The target is a phosphocarrier protein from Gammaproteobacteria, possibly a single domain of it. The binder is an antibody Fv, and residues are numbered sequentially along each chain.

Target sequence: MNRHSCTLLISNKRGLHARASASLASLAACFPCDIGLGPSPEQLCNAKNILEVMMLAASPGTELHLCAEGEQAAEAVSALQQLVNDRFNEDQDSPTKP

Starting design: VH: QVQLQESGPGLVAPSQSLSITCTVSGFFLNSSRMNWVRQPPGKGLEWLGMISEDGGTTYNSALKSRLSISKDNSKSQVFLKMNSLHTDDTARYYCARRVLVSRLYWGQGTTVTVSS VL: DIVLTQSPASLSASVGETVTITCRASGNIGDELAWYQQKQGKSPQLLVYYADELMDGVPSRFSGSGSGTQYSLKINSLQPDDFGSYYCQHFDTDVLTFGGGTKLEIK

Co-folded model of the target and the binder:
């Protein structure tokens, strides 16, 4: 079985607004597996659909379940976890390191 | 909030056709696989068929000749039609959403009685 | 087509007992098996997927096991809330198959 899951902590300032949701859905679409994202394992949206991801309306501090099933599921979870851990490459109000 | 609500005729005569509508909210039908399952009174669950994100359908082979599943993405509705009803088609009919192959998310179901 | 045979079809047990329900597949299904609980008048609820993975919120007294063609659901220390029907289900991309069900009744 090729299945993997994790918990994501949404920590970027704006949460899952349109740009962050688009980044997440676009990255998810790069993988051939099924990918679900949601507030509980019973309420997973299709992580490849920008509008469904936006409809989660996850604010900073929200924990979401991420589940992937199929080919490259481990790679998908790792990549999406990294994107969320990097705060969608937002939140650069502070100067970047020289 | 994700919601699935089945709506059907309640009582239908034998030999007639059954039409049931599943109205959904909180997700989009173009990104979900939608399934129909029925349960006769006091009996087990029977999968009827599914409609995929792109509109492709797969049916229970034993019932395929009598079934049609369709949807209207803009109305957030999935439709089940079953022709040539028998009293054995009396059941609770569920629609169910599937994002991951391992999991179904069920509506509350609607009861259809086939009787003269 | 995969056929699932559940046994027993019904089972009477007392609160505090341990029960085991089995599901035999007509061919190797590679852990693609789920267990559902259905209480009277309610929709089925997923308990276990991939043969042995519990859904969040399912008490640890439930456990799934098995591989290949033989699968089991075990319920330790039955509680009043556990009585109802249980179904195994094989899943793949397009097709779903349910076992015949097991009614678990209070003795």
């Amino acid at each position: 079985m090729n299945r993997h899951s994790c918990t994501l902590l949404i920590s970027n300032k704006r949460g899952l607004h349109a740009r962050a949701s688009a980044s997440l859905a676009s990255l998810a679409a790069c993988f051939p597996c099924d990918i679900g994202l949601g507030p509980s394992p019973e309420q997973l949206c299709n992580a490849k659909n920008i509008l469904e991801v936006m409809m989660l309306a996850a604010s900073p501090g929200t924990e979401l379940h991420l589940c992937a099933e199929g080919e490259q599921a481990a790679e998908a979870v790792s990549a999406l976890q990294q994107l969320v851990n990097d705060r969608f490459n937002e939140d650069q109000d502070s100067p970047t390191k020289p | 909030q994700v919601q699935l609500q089945e709506s059907g005729p309640g009582l239908v005569a034998p030999s007639q056709s059954l039409s049931i509508t599943c109205t959904v909210s909180g997700f989009f039908l173009n990104s979900s696989r939608m399934n129909w399952v029925r349960q006769p009174p006091g009996k087990g669950l029977e999968w009827l068929g599914m409609i995929s994100e792109d509109g492709g359908t797969t049916y229970n082979s034993a019932l395929k000749s009598r079934l049609s599943i369709s949807k209207d993405n803009s109305k957030s509705q999935v439709f089940l039609k079953m022709n040539s009803l028998h009293t054995d088609d009396t059941a609770r009919y569920y629609c169910a959403r599937r994002v991951l192959v391992s999991r179904l998310y069920w509506g509350q179901g609607t009861t259809v009685t086939v009787s003269s | 087509d995969i056929v699932l045979t559940q046994s027993p079809a019904s089972l009477s047990a007392s609160v505090g007992e341990t029960v085991t329900i089995t599901c035999r597949a007509s061919g190797n299904i590679g852990d693609e098996l789920a267990w559902y609980q259905q209480k009277q008048g309610k929709s089925p609820q997923l308990l276990v997927y991939y043969a042995d993975e519990l859904m969040d919120g399912v008490p640890s007294r439930f456990s799934g096991s098995g591989s290949g063609t033989q699968y089991s659901l075990k319920i330790n220390s039955l509680q009043p809330d556990d009585f109802g029907s249980y179904y195994c289900q094989h899943f793949d991309t397009d097709v779903l198959t349910f076992g015949g069900g097991t009614k678990l009744e209070i003795k």

The target's site spans a helical patch (L51, E52, M55), strand residues (including R3, D34, I35, C67 and E69) and loops (including P41, E42, L44, N46 and N49). At the start, heavy-chain CDR-H1 meets the helix, CDR-H3 lies across the strands and loops, and light-chain CDR-L2 reaches target R3, P41, E42 and E69.

Every structure and outcome described here is computed, not measured. Each variant is built on and compared with the best design so far, called the template.

Should heavy-chain V99N + light-chain G30M + light-chain Y50K be avoided?

Result: Yes, predicted binding drops sharply, and the template stays. In the template, heavy-chain V99 rests against target C45 and N46, light-chain Y50 packs against target R3 and E69 and hydrogen-bonds to E69, and light-chain G30 has no stable contact. The variant cannot be placed reliably. Losing the valine and aromatic packing may matter, but the substitutions cannot be separated.

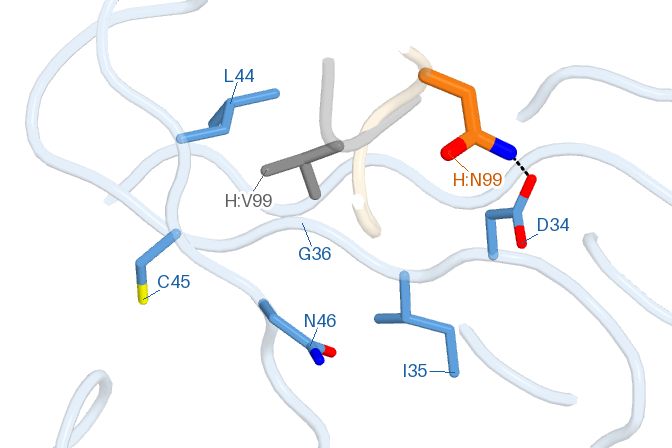
Heavy-chain V99N near target L44, C45 and N46, with the old side chain gray, the new one orange and target residues blue. Throughout, dashed lines are the polar contacts of just the one model drawn; some don't hold up in repeat predictions, and the text doesn't count them.

Would you expect heavy-chain V101T to destabilise the complex?

Result: Yes, the complex is predicted to be less stable, so valine stays. Threonine preserves this CDR-H3 position's backbone hydrogen bond to target E69 and adds hydrogen bonding to target D34. However, heavy-chain V99 loses its packing against target C45, and light-chain M55 against target P41. The new bonding apparently fails to repay those losses.

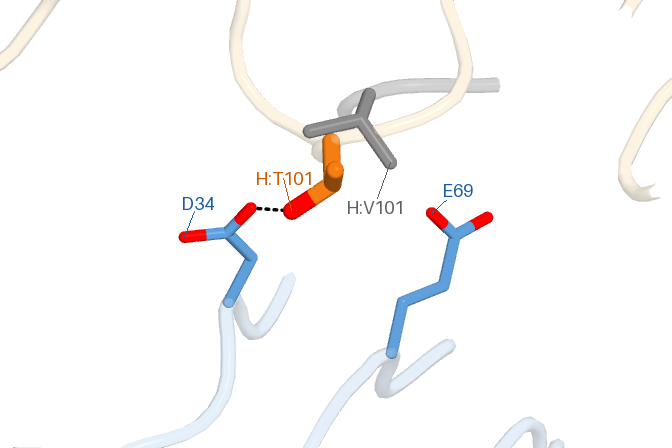
Heavy-chain V101T beside target D34 and E69.

How do heavy-chain N30R + heavy-chain R97L + light-chain D31E affect the favourability of binding?

Result: Predicted favourability falls steeply, and none is kept. Heavy-chain R97 in the template forms a salt bridge with target E52 and a hydrogen bond to the target L44 backbone, neither of which a leucine side chain can supply. Heavy-chain N30 only grazes target N49, and light-chain D31 has no consistent contact. With no dependable model of the variant complex, the cause remains open.

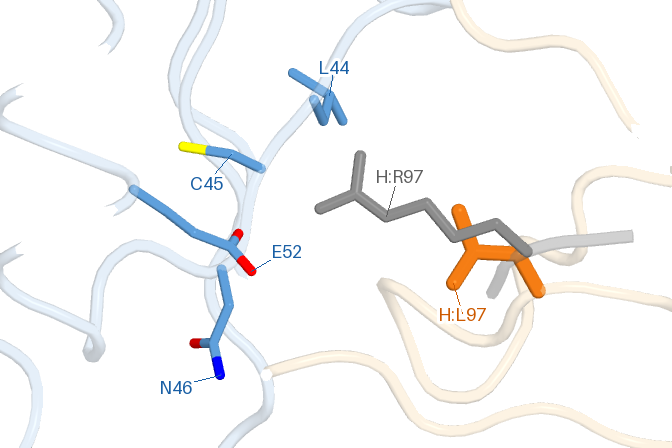
Heavy-chain R97L with target L44, N46 and E52.

Is the heavy-chain S31H variant an improvement over the template?

Result: No, it is predicted to be a large step backward and is dropped. This CDR-H1 serine nestles against target N46 and N49, hydrogen-bonding to N46 through the backbone and also to target N49 and E52. With histidine, no convincing binding arrangement emerges. A ring is probably too bulky for this close polar fit.

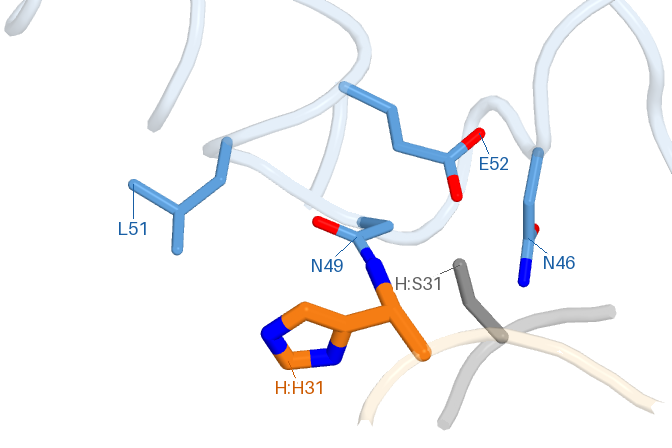
Heavy-chain S31H among target N46, N49 and E52.

Should light-chain E32A be avoided?

Result: No, it boosts predicted binding and enters the template. Neither residue at this CDR-L1 position touches the target consistently. Elsewhere, heavy-chain V101 gains packing against target M1 and E69, and light-chain D31 hydrogen-bonds to the target M1 backbone. Heavy-chain V99 lets go of target C45, and heavy-chain Y105 of target P41 and E42. The benefit seems indirect, perhaps from removing a negative charge facing a largely acidic site.

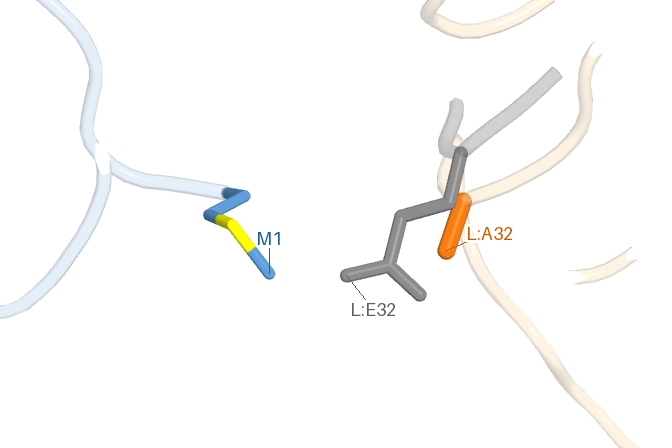
Light-chain E32A with target M1.

Would you expect heavy-chain G26S + heavy-chain V99A + light-chain Y50F to destabilise the complex?

Result: Yes, strong destabilisation is predicted, and the template stands. Light-chain F50 still packs against target M1, R3 and E69 but lacks the hydroxyl that bonds to E69. Heavy-chain A99 gives up packing against target N46, and heavy-chain S26 loses a faint touch on target M55. Heavy-chain N30 also loses a hydrogen bond to target N49, and heavy-chain L100 its contact with target C67. These losses may add up, though no single substitution can be blamed.

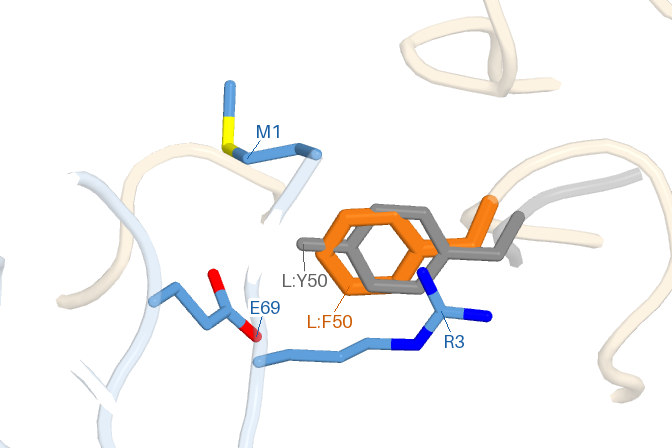
Light-chain Y50F against target M1, R3 and E69.

How does light-chain Y50V affect the favourability of binding?

Result: It goes down in the prediction, so tyrosine is retained. Valine still meets target R3 but loses the packing against target M1 and E69 and the hydrogen bond to E69. The salt bridge from heavy-chain R103 to target E69 disappears too. Tyrosine's reach and hydroxyl likely help organise the contacts around that glutamate.

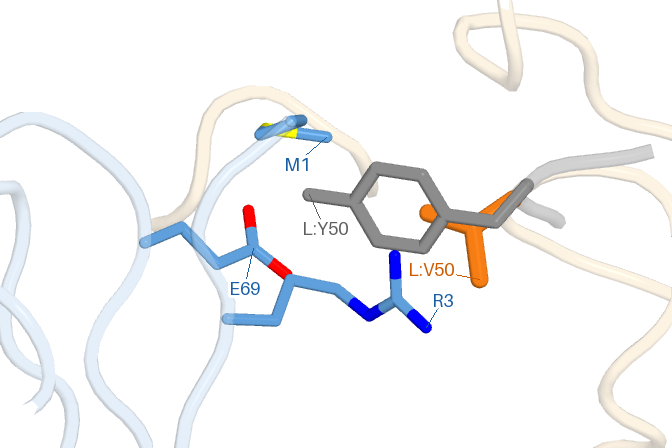
Light-chain Y50V with target M1, R3 and E69.

Is the heavy-chain Y105L variant an improvement over the template?

Result: No, it is predicted to be on par, and the template is unchanged. The tyrosine, at the end of CDR-H3, has no lasting target contact in this template, and leucine merely brushes target E42. Heavy-chain V101 loses its packing against target E69 at no evident cost. The aromatic ring appears dispensable here.

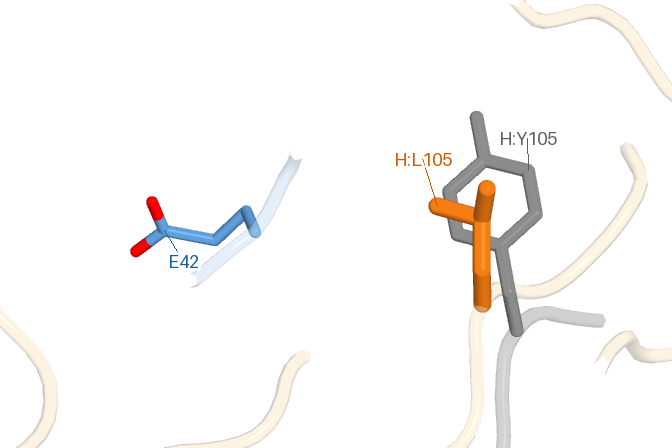
Heavy-chain Y105L near target E42.

Should heavy-chain L100R be avoided?

Result: Yes, predicted binding falls drastically, and leucine stays. It sits in the middle of the CDR-H3 interface, against target D34, I35, L44, C67 and E69. The arginine variant yields no trustworthy complex. Although acidic residues border this spot, its hydrophobic core probably suits a compact nonpolar side chain better than a long charged one.

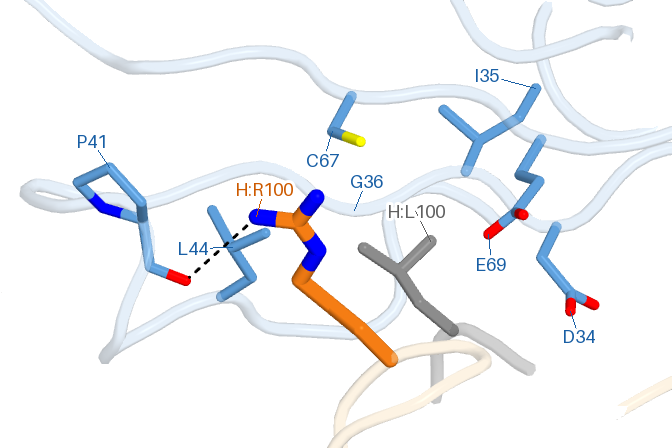
Heavy-chain L100R among target D34, I35, L44, C67 and E69.

Would you expect heavy-chain F27Y + heavy-chain R97K + heavy-chain R103K to destabilise the complex?

Result: Yes, the modelled complex is less stable, and the set is discarded. Heavy-chain Y27 packs against target E52, which phenylalanine only skims. But heavy-chain K97 loses the salt bridge to target E52, and heavy-chain K103 loses both the salt bridge to target E69 and a hydrogen bond to the target P41 backbone. Heavy-chain S31 also stops bonding to target N49. Lysine preserves charge but may lack the reach and bonding geometry of arginine, though neither replacement is tested alone.

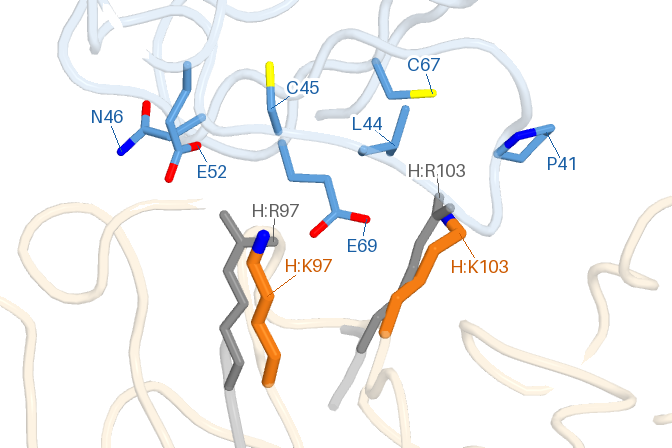
Heavy-chain R97K and R103K with target P41, L44, E52 and E69.

How does heavy-chain S32H affect the favourability of binding?

Result: Predicted favourability goes up, and this variant becomes the template. Serine hardly reaches target E52, whereas histidine packs against target N46 and E52 and hydrogen-bonds to E52. Heavy-chain S31 and R97 give up their bonds to that glutamate, and heavy-chain V99 shifts from target N46 to L44. Histidine seems to fill available space and take over as the partner of target E52, in contrast to its effect one position earlier.

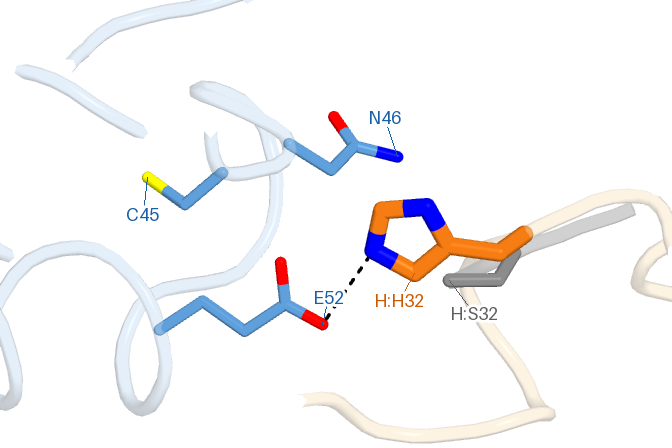
Heavy-chain S32H beside target C45, N46 and E52.

Is the light-chain D31E variant an improvement over the template?

Result: No, the prediction is a major step backward, so aspartate remains. In this template it forms a salt bridge with target R3 and a hydrogen bond to the target M1 backbone. Glutamate loses both and only packs against M1. The charge is the same, so the extra methylene probably puts the carboxylate out of position.

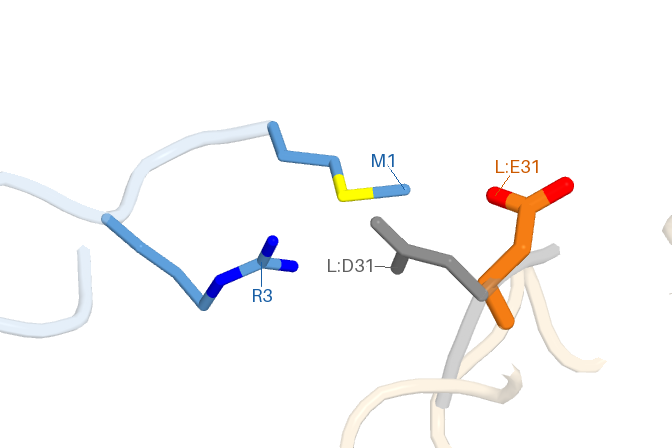
Light-chain D31E with target M1 and R3.

Should heavy-chain L100E + heavy-chain R103Y + light-chain D31R be avoided?

Result: Yes, binding is expected to drop greatly, and none is carried forward. No reliable complex is obtained. Judging from the template, heavy-chain E100 would put a negative charge between target D34 and E69, heavy-chain Y103 would forfeit the salt bridge to E69, and light-chain R31 would face the like charge of target R3. Any of these could contribute.

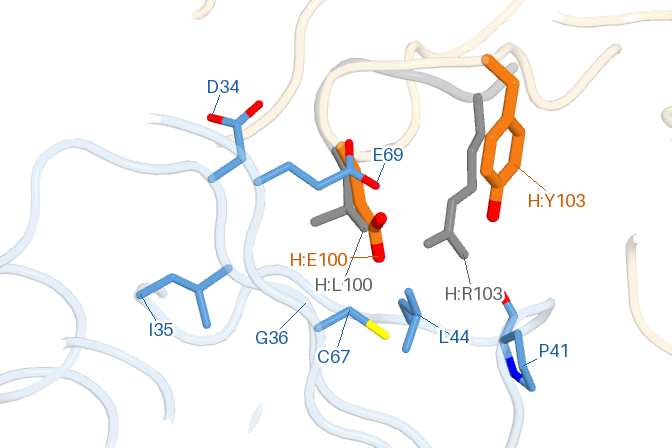
Heavy-chain L100E and R103Y, laid onto the template's pose, with target D34, P41, L44 and E69.

Would you expect light-chain A32K to destabilise the complex?

Result: No, predicted stability stays about the same, and alanine is kept. Lysine likewise makes no regular target contact. Heavy-chain V101 gains packing against target E69 and light-chain E53 against target R3, while light-chain D31 loses its bond to the target M1 backbone. This suggests that the earlier gain here came from removing glutamate rather than from a need for a small residue.

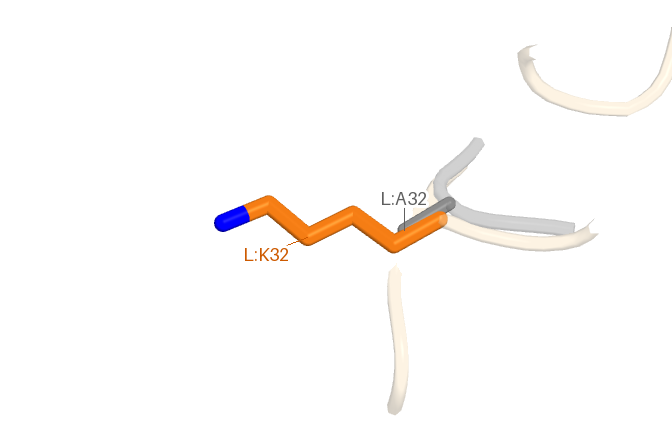
Light-chain A32K, with no target residue near enough to be drawn.

How does heavy-chain G56S affect the favourability of binding?

Result: It is essentially unaffected in the prediction, and glycine stays. Neither residue at this CDR-H2 position engages the target, so the added hydroxyl presumably has nothing to offer the interface.

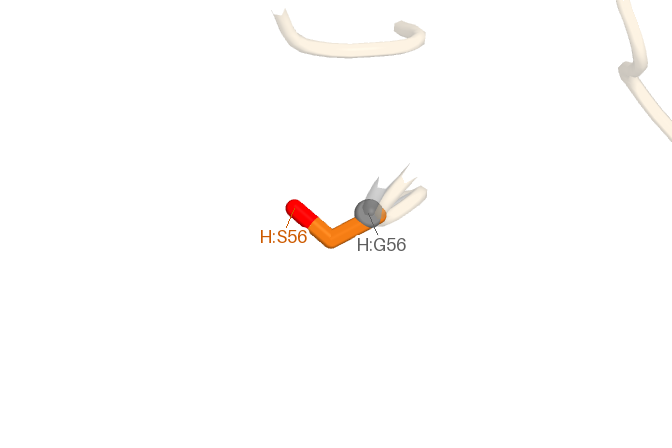
Heavy-chain G56S, with no target residue in drawing range.

Is the heavy-chain V101Q + heavy-chain Y105L + light-chain D92S variant an improvement over the template?

Result: Yes, it is a predicted improvement, and all three enter the template. Heavy-chain Q101 keeps the backbone hydrogen bond to target E69 and packs against it, giving up valine's contacts with target M1 and D34. The other two positions stay clear of the target before and after. Light-chain E53 gains packing against target R3, light-chain D31 and Y50 lose target M1, and heavy-chain E53 comes near the like charge of target D34.

These mixed changes do not clearly explain the gain. Heavy-chain Y105L was neutral on an earlier template, which points tentatively to the glutamine or the removal of another acidic residue.

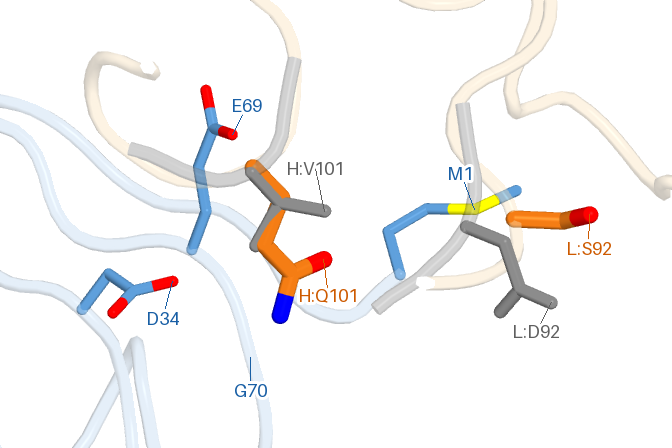
Heavy-chain V101Q and light-chain D92S with target M1, D34, E69 and G70.

Should heavy-chain R33Q + heavy-chain L100V + light-chain D31Y be avoided?

Result: Yes, predicted binding is much weaker, and the template holds. The variant has no credible modelled placement. Heavy-chain Q33 cannot form the template's salt bridge with target D34, nor light-chain Y31 the one with target R3. Heavy-chain V100 may also be too short to fill the space by target I35, L44 and C67. Their separate effects are unknown.

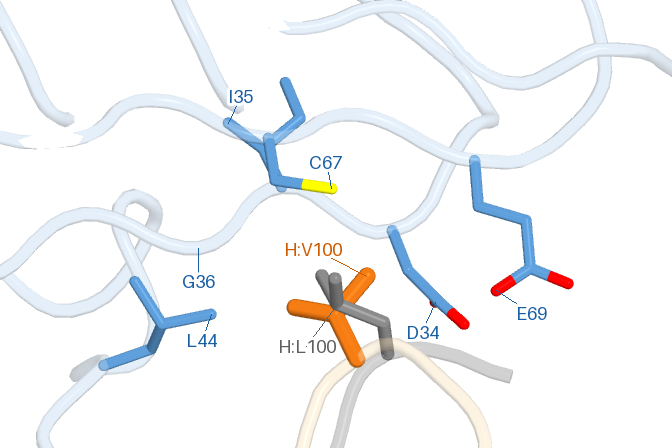
Heavy-chain L100V among target D34, I35, L44, C67 and E69.

The best design overall carries heavy-chain S32H + V101Q + Y105L and light-chain E32A + D92S. It is predicted to bind far better than the starting design, with a confidently modelled interface.

Final design: VH: QVQLQESGPGLVAPSQSLSITCTVSGFFLNSHRMNWVRQPPGKGLEWLGMISEDGGTTYNSALKSRLSISKDNSKSQVFLKMNSLHTDDTARYYCARRVLQSRLLWGQGTTVTVSS VL: DIVLTQSPASLSASVGETVTITCRASGNIGDALAWYQQKQGKSPQLLVYYADELMDGVPSRFSGSGSGTQYSLKINSLQPDDFGSYYCQHFSTDVLTFGGGTKLEIK

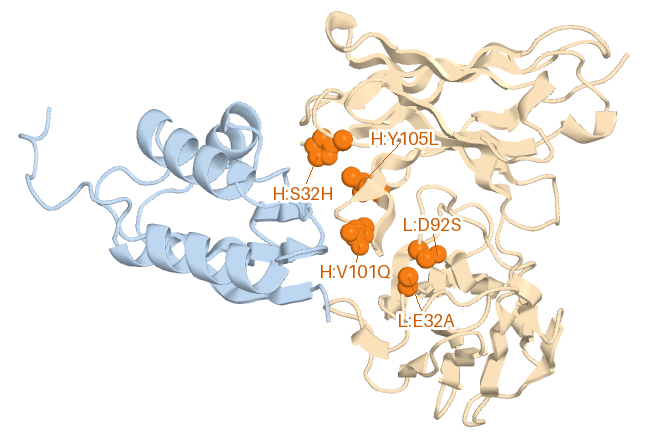
The final complex, with the target pale blue, the binder pale orange and side chains that differ from the start as orange spheres.

For this target, the predictions favour a nonpolar anchor surrounded by well-placed polar contacts. Heavy-chain L100 fills the patch at target I35, L44 and C67, with heavy-chain V99 alongside. Heavy-chain F28, never varied, covers the target helix at L51, E52 and M55. Target N46, N49 and E52 are best served by a small serine at heavy-chain 31 and a histidine at heavy-chain 32.

Target E69 gathers the heavy-chain Q101 and S102 backbones, the charge of heavy-chain R103 and the ring and hydroxyl of light-chain Y50. Heavy-chain R33 pairs with target D34, heavy-chain R97 bonds to the target L44 backbone, and light-chain D31 and E53 pair with target R3.

The predictions argue against charge at heavy-chain 100, bulk at heavy-chain 31, threonine at heavy-chain 101, glutamate at light-chain 31 or 32, and trimming light-chain Y50. Less certainly, they favour leaving the interface arginines intact, since matching charge alone may not preserve a contact.